Mutating a Minibinder at the Helical Face of FliT

An arginine, able both to pair with acidic side chains and to pack against nonpolar ones, marked one end of the site studied on the bacterial flagellar protein FliT. All structures and binding outcomes described here came from computational prediction, not measurement.

Target sequence: MISWYEYRQLTEREEIMETDANKLIALYKKMLDIAAKEQKEIAGNNLDKIERYCSLKIDIIREIDEINNGESLICCSEKNDELESLIKQIIIINKANAEALSKKRNEIMSELSTVRRRKTAFRAYETCA

Starting binder, 81 residues: MDDMQEALEDLIDFYKGGNKEEFKEFWAKNKESIREFIEKEEKRAKGKDDDEAKLLLSLIKNLYADAEIILIVLDEEEEEE

The predicted pose of the binder on its target:
């Protein structure tokens, strides 16, 4: 019943779906690795590296969107559990990183406000002469 | 800038509170504006030694990435229904 062309098309479709699922797993693994490196650099206060890792996460999302918009189903059933586990881990670590970044930003904003107050008072003193 | 950070944090709280439709609607309306803000701020801060700007960019990018991943989870949940 299945022609050679239909058989070849089914085989190519299965190959594409399997390749896309492996690409998605690799992309989510890469994102998790980058988020772990981001977490380390937040603790080390390496601001340029933090920003670079956050940019890489956005680039990875664009790649994931391209695969999903190509109408690839996320799911072989075998791969769904791995993808779900990776996504859960990423959400947890991204939330922790966002909280840590917010704390560091608040600390810097408080320090900048103090410096500005001292600078303004110093300038007012100088102009009173 | 603080308004952008607060809006993204509130958005993620919508997800945690189970406000899935509000999450999707907010993101669909605002995704491009947030991306344009990121690009504009990157251009403004390029080559400058501005630690506050670097942290703000890092935080907004982190929240942006988190929102996109949550959208994927929400779409998968709808497919199961």
């Amino acid at each position: 019943m299945i022609s050679w062309y239909e058989y070849r098309q089914l085989t190519e479709r299965e190959e594409i779906m399997e390749t896309d699922a492996n690409k998605l797993i690799a992309l989510y693994k890469k994102m998790l690795d980058i988020a772990a490196k981001e977490q380390k650099e937040i603790a080390g206060n390496n601001l340029d590296k933090i920003e670079r890792y956050c940019s890489l996460k956005i680039d990875i999302i664009r790649e994931i969107d391209e695969i999903n918009n190509g109408e690839s189903l996320i799911c072989c059933s075998e791969k769904n559990d791995e993808l779900e586990s990776l996504i859960k881990q990423i959400i947890i670590i991204n939330k922790a990183n966002a909280e840590a970044l917010s704390k560091k930003r608040n600390e810097i904003m408080s320090e900048l406000s103090t410096v500005r107050r001292r600078k303004t008072a110093f300038r007012a003193y100088e102009t009173c002469a | 800038m603080d308004d952008m950070q607060e809006a993204l944090e509130d958005l993620i709280d919508f997800y945690k509170g189970g406000n899935k439709e509000e999450f999707k609607e907010f993101w669909a309306k605002n995704k491009e504006s947030i991306r344009e803000f990121i690009e504009k701020e990157e251009k403004r801060a390029k080559g400058k030694d501005d630690d506050e700007a670097k942290l703000l960019l890092s935080l907004i990018k982190n929240l942006y990435a988190d929102a996109e991943i949550i959208l994927i989870v929400l779409d998968e949940e709808e497919e199961e229904e």

That arginine, FliT Arg105, initially formed salt bridges with binder Asp2 and Glu52. Most other contacts came from the binder's third helix, which ran past FliT Leu47 and Ala98 toward Ile61 and Ile91. Each variant was made from the best design so far, called the reference, and compared with it. All mutations were in the binder.

1. Binding-wise, the L55H, S58L, K61I variant was predicted to be severely impaired. In the reference, on helix 3, Leu55 packed against FliT Leu47, Lys104, Arg105 and Ile108, while Ser58 and Lys61 made polar contacts with FliT Glu51. The variant could not be placed reliably, so the damaging change remained unidentified.

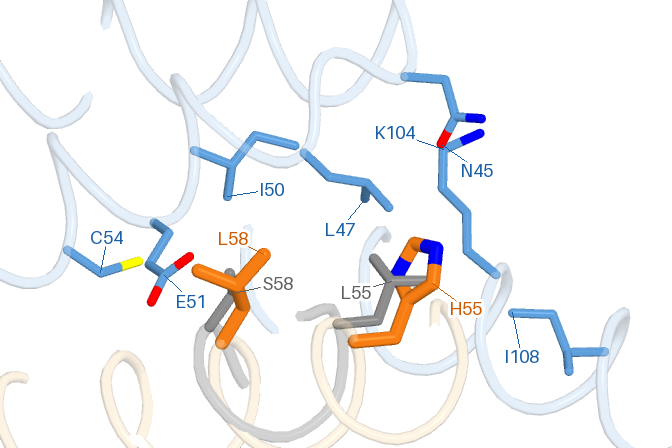
L55H and S58L near FliT Leu47, Glu51 and Ile108, with old side chains gray, new ones orange and target residues blue. Throughout, dashed lines are the polar contacts of just the one model drawn; the text follows the consensus of the predictions, so the two can differ.

2. For E25K, the predicted binding verdict was steady. This helix 2 position made no lasting contact with FliT as either glutamate or lysine, which probably explained why the charge reversal mattered so little.

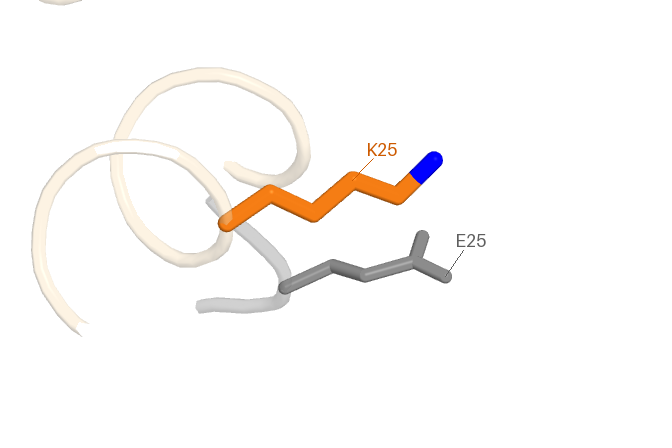
E25K, with no target residue near enough to be drawn.

3. L59A appeared, in the model, to impair binding. Leu59, on helix 3, had rested against FliT Ala98, Leu101 and Ser102, whereas alanine reached only Ala98. A methyl group was presumably too small to cover this patch.

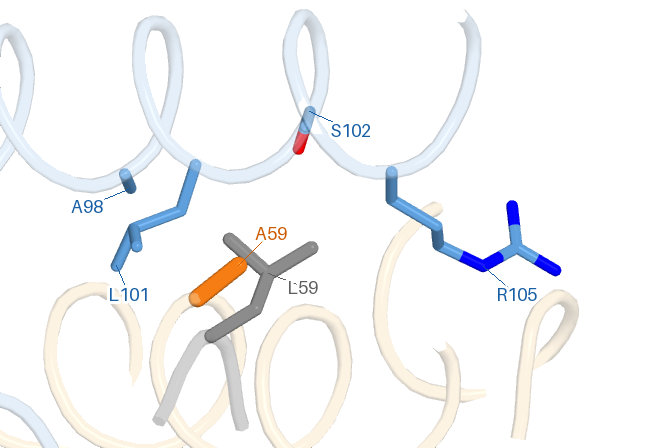
L59A beside FliT Ala98, Leu101 and Ser102.

4. With R35K, E52D and L57I, predicted binding was likely equal to that of the reference. On helix 2, Lys35 no longer approached the like-charged FliT Arg62. On helix 3, Asp52 kept the salt bridge to FliT Arg105 but lost packing on Met109 and Leu112, and Ile57 still touched FliT Glu51. These conservative changes were not retained.

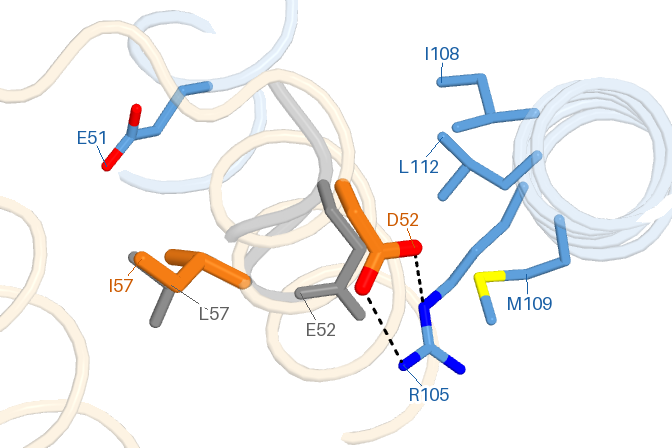
E52D and L57I with FliT Glu51, Arg105 and Met109.

5. The next mutation was D66N, and predicted affinity was raised. Asp66, on helix 3, had merely packed against FliT Asn94, whereas asparagine also formed a hydrogen bond with it. An amide can both donate and accept such bonds, and probably cost less to bury than a carboxylate. This variant became the reference.

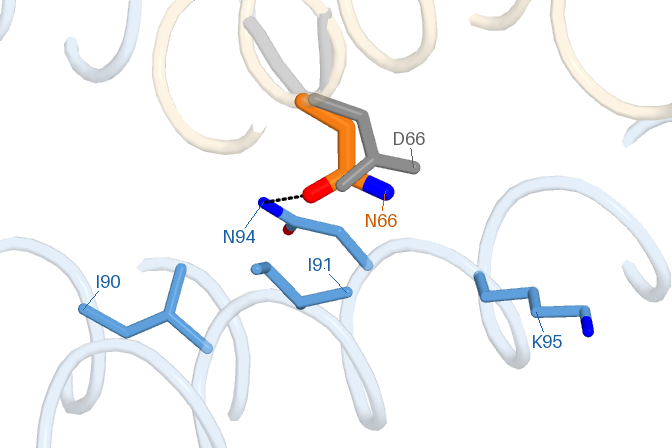
D66N beside FliT Ile91 and Asn94.

6. Binding-wise, the D51Y, L55V, N62M variant was predicted to be greatly impaired. Along helix 3, Asp51 and Leu55 had packed on FliT Leu47, and Asn62 had hydrogen-bonded to FliT Glu38, a role methionine could not fill. No dependable binding arrangement emerged. Both variants that replaced Leu55 had now fared badly, although neither changed it alone.

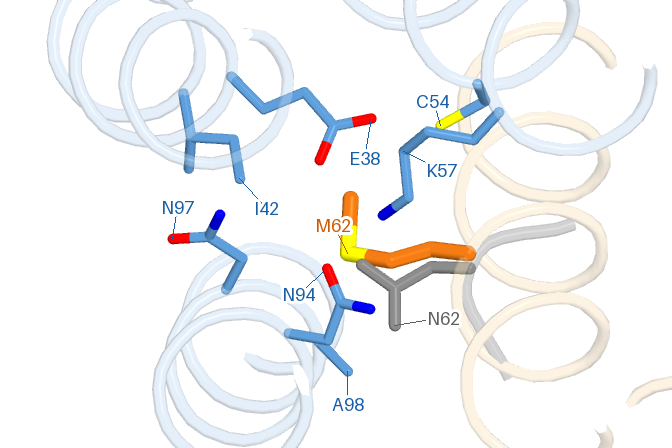
N62M among FliT Glu38, Lys57 and Ala98.

7. For A65Q, E76I and E80R, the computed verdict was steady binding. On helix 3, Gln65 packed on FliT Lys57, Ile58 and Ile61 and hydrogen-bonded to Asn94, where alanine had made only glancing contact. Ile76 met FliT Glu84, and the previously unengaged position 80 formed salt bridges with FliT Asp81 and Glu84. The added contacts brought no clear benefit, and the reference stood.

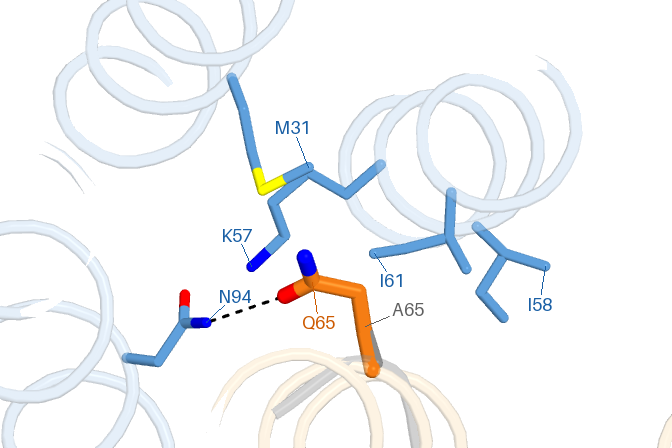
A65Q with FliT Lys57, Ile58, Ile61 and Asn94.

8. E42A, L57F and E76F together appeared to impair modelled binding severely. Ala42, on helix 2, removed a repulsion with FliT Glu51, Phe57 lost leucine's contact with that residue, and Phe76 packed on FliT Ile87. The hydrogen bond from binder Asn66 to FliT Asn94 also disappeared. That loss may have contributed, but the contacts did not fully explain so large a decline.

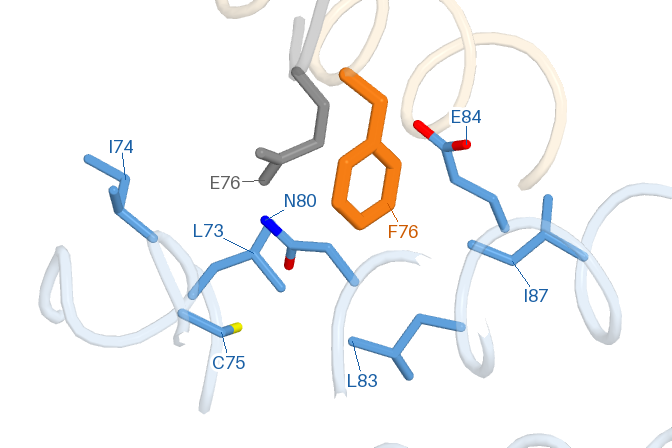
E76F near FliT Ile74, Glu84 and Ile87.

9. With S58A, L59E and I69L, all on helix 3, predicted binding was likely on a par with the reference. Ala58 gave up a hydrogen bond to the backbone of FliT Glu51. Glu59 preserved the packing that alanine had lost there and added a salt bridge to FliT Arg105, suggesting that reach mattered more than strict hydrophobicity. Leu69 kept isoleucine's contacts and added FliT Tyr28 and Ile87. None was adopted at this stage.

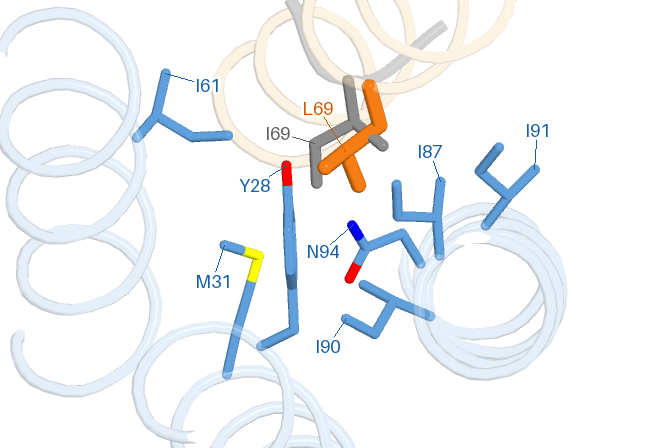
I69L among FliT Tyr28, Met31, Ile61, Ile87, Ile90 and Ile91.

10. Under K31R, predicted affinity was neither raised nor lowered. Lys31, on helix 2, had no stable partner, and arginine only grazed FliT Asp65, apparently too lightly to matter.

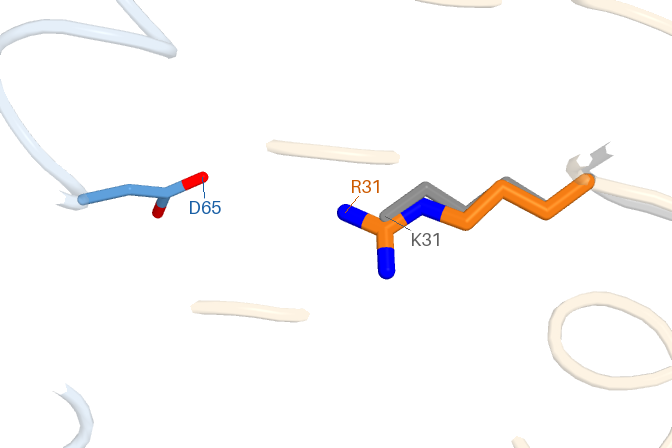
K31R near FliT Asp65.

11. Binding-wise, the R35Y, I69L, E76I variant was predicted to be improved. Arg35 had no lasting contact in the reference, whereas tyrosine packed on FliT Ile58 and Arg62, and binder Glu32 gained a salt bridge to that arginine. Leu69 again reached further across FliT's hydrophobic patch, and Ile76 packed on FliT Glu84. Those two mutations had appeared in neutral variants, making the tyrosine a plausible but unisolated contributor. All three entered the new reference.

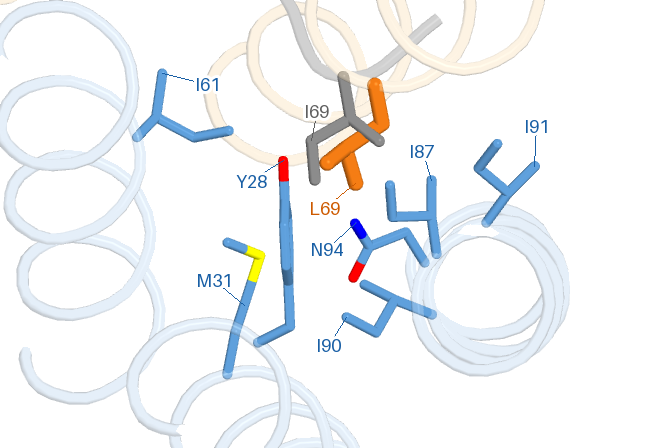
I69L against FliT Tyr28, Met31, Ile61, Ile87, Ile90 and Ile91.

12. For E52S, N66L and E68K, the predicted verdict was worsened binding. Ser52 replaced the salt bridge to FliT Arg105 with hydrogen bonds. Leu66 packed on FliT Ile91 and Lys95 but could not reproduce asparagine's hydrogen bonds to Asn94 and the Ile91 backbone. Lys68 turned repulsion from FliT Asp65 into a salt bridge, although binder Lys31 lost its own bridge there. The losses apparently outweighed the gain.

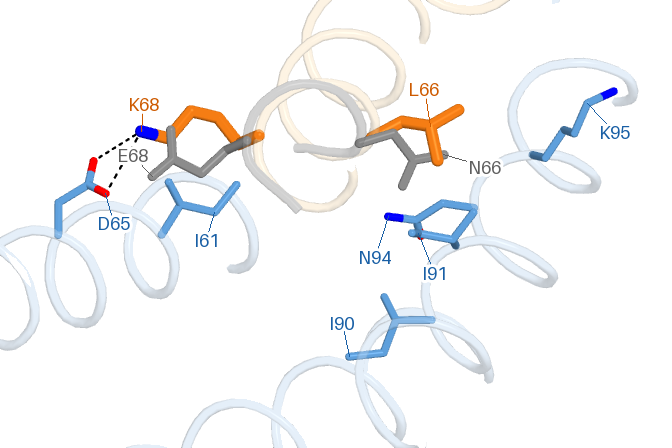
N66L and E68K with FliT Asp65, Ile91, Asn94 and Lys95.

13. Q5K, D51V and Y64F appeared to have no net effect on computed binding. Lys5, on helix 1, placed a positive charge near FliT Arg105. On helix 3, Val51 added FliT Ile108 to the existing Leu47 contact, and Phe64 packed on FliT Ile58 as tyrosine had. Small gains and penalties may have cancelled, and the reference was kept.

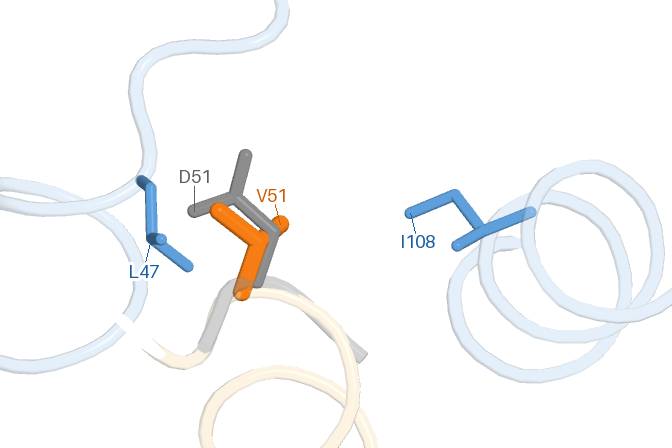
D51V beside FliT Leu47 and Ile108.

14. With N66E, L69N and E79K, predicted binding was likely worse than that of the reference. Glu66 held none of asparagine's contacts. Asn69 retained FliT Ile87 and Ile91 but lost Tyr28, Met31, Ile61 and Ile90, consistent with a polar group suiting this nonpolar patch poorly. Lys79, near the binder's end, touched Ser72 in a FliT loop. Either of the first two mutations could have explained the decline.

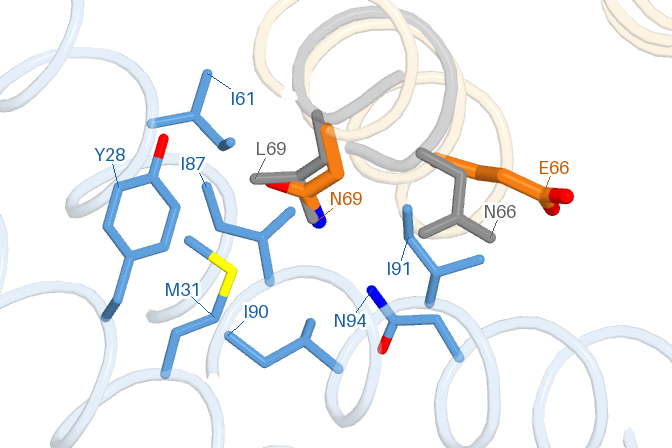
L69N and N66E with FliT Met31, Ile61, Ile91 and Asn94.

15. With D2R, L56A and L59Y, expected affinity neither rose nor fell. Arg2, on helix 1, exchanged a salt bridge with FliT Arg105 for repulsion, while Ala56 still touched that arginine. Tyr59 covered FliT Ala98, Leu101 and Ser102, again suggesting that this position accepted varied side chains of sufficient length. The mutations were not carried forward.

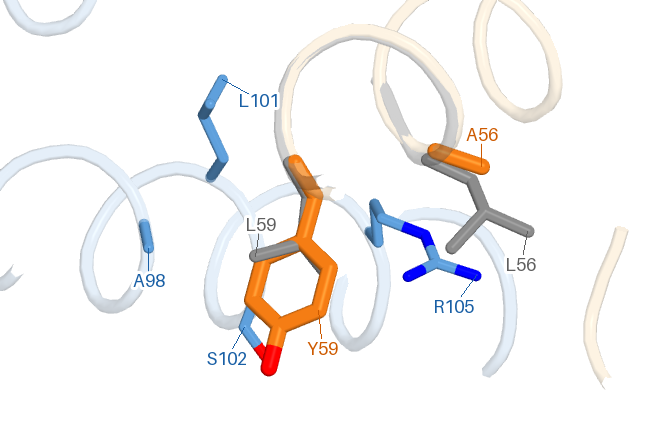
L59Y and L56A near FliT Ala98, Leu101, Ser102 and Arg105.

16. Binding-wise, the K31R, K54E, I76P variant was predicted to be impaired. The binder sat differently on the target: position 31 left its salt bridge with FliT Asp65 and approached Arg105, while position 54 moved from the vicinity of FliT Asp48 to Ile91 and Lys95. Pro76 lost the contact with FliT Glu84. Proline may have disturbed helix 3, and Glu54 may have been repelled by its original acidic neighbours, but neither effect was isolated.

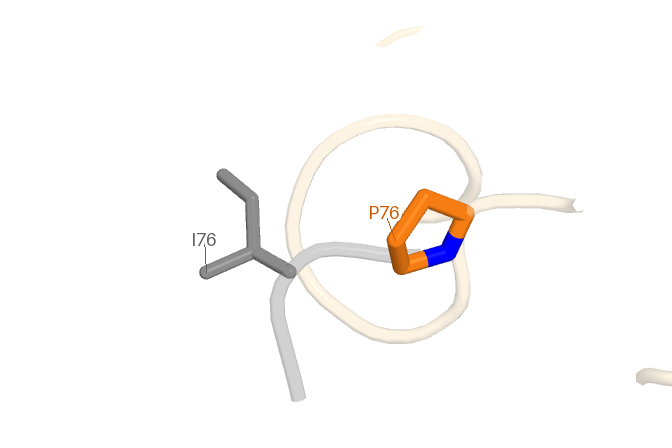
I76P, with the old binder laid onto the new pose and no target residue near enough to be drawn.

The best design was variant 11, carrying R35Y, D66N, I69L and E76I. Its interface was modelled with confidence, and its predicted binding was far better than that of the starting binder.

Final sequence: MDDMQEALEDLIDFYKGGNKEEFKEFWAKNKESIYEFIEKEEKRAKGKDDDEAKLLLSLIKNLYANAELILIVLDIEEEEE

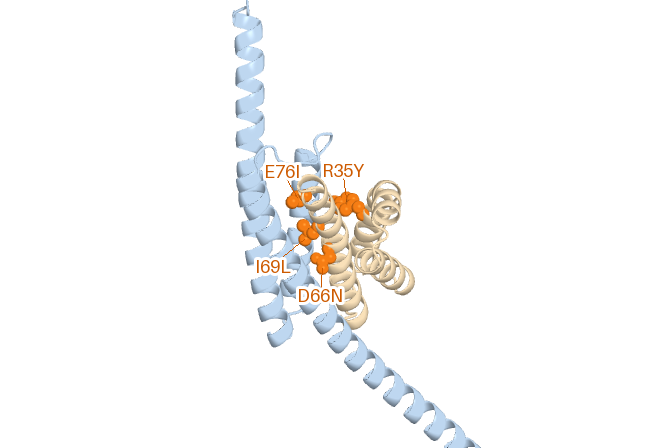
The final complex, with FliT pale blue, the binder pale orange and mutated side chains as orange spheres.

Overall, the predictions favored a binder helix that matched FliT's alternating nonpolar and polar patches. The best-supported preferences were asparagine at binder position 66, hydrogen-bonding to FliT Asn94, and a side chain longer than alanine at 59, over FliT Ala98 and Ser102. Combined mutations also pointed to leucine or isoleucine at 69, against FliT's hydrophobic patch around Ile61 and Ile91, and to tyrosine at 35, on FliT Ile58 and Arg62. They further supported keeping binder Leu55 against FliT Leu47, an acid at 52 for FliT Arg105, and polar Lys61 and Asn62 near FliT Ser55 and Glu38.

The predictions argued against alanine at binder position 59 and an acid at 66 and, less directly, against leucine at 66, a polar residue at 69, proline at 76 or replacement of Leu55. Extra salt bridges at the edge of the site did not by themselves signal better predicted binding.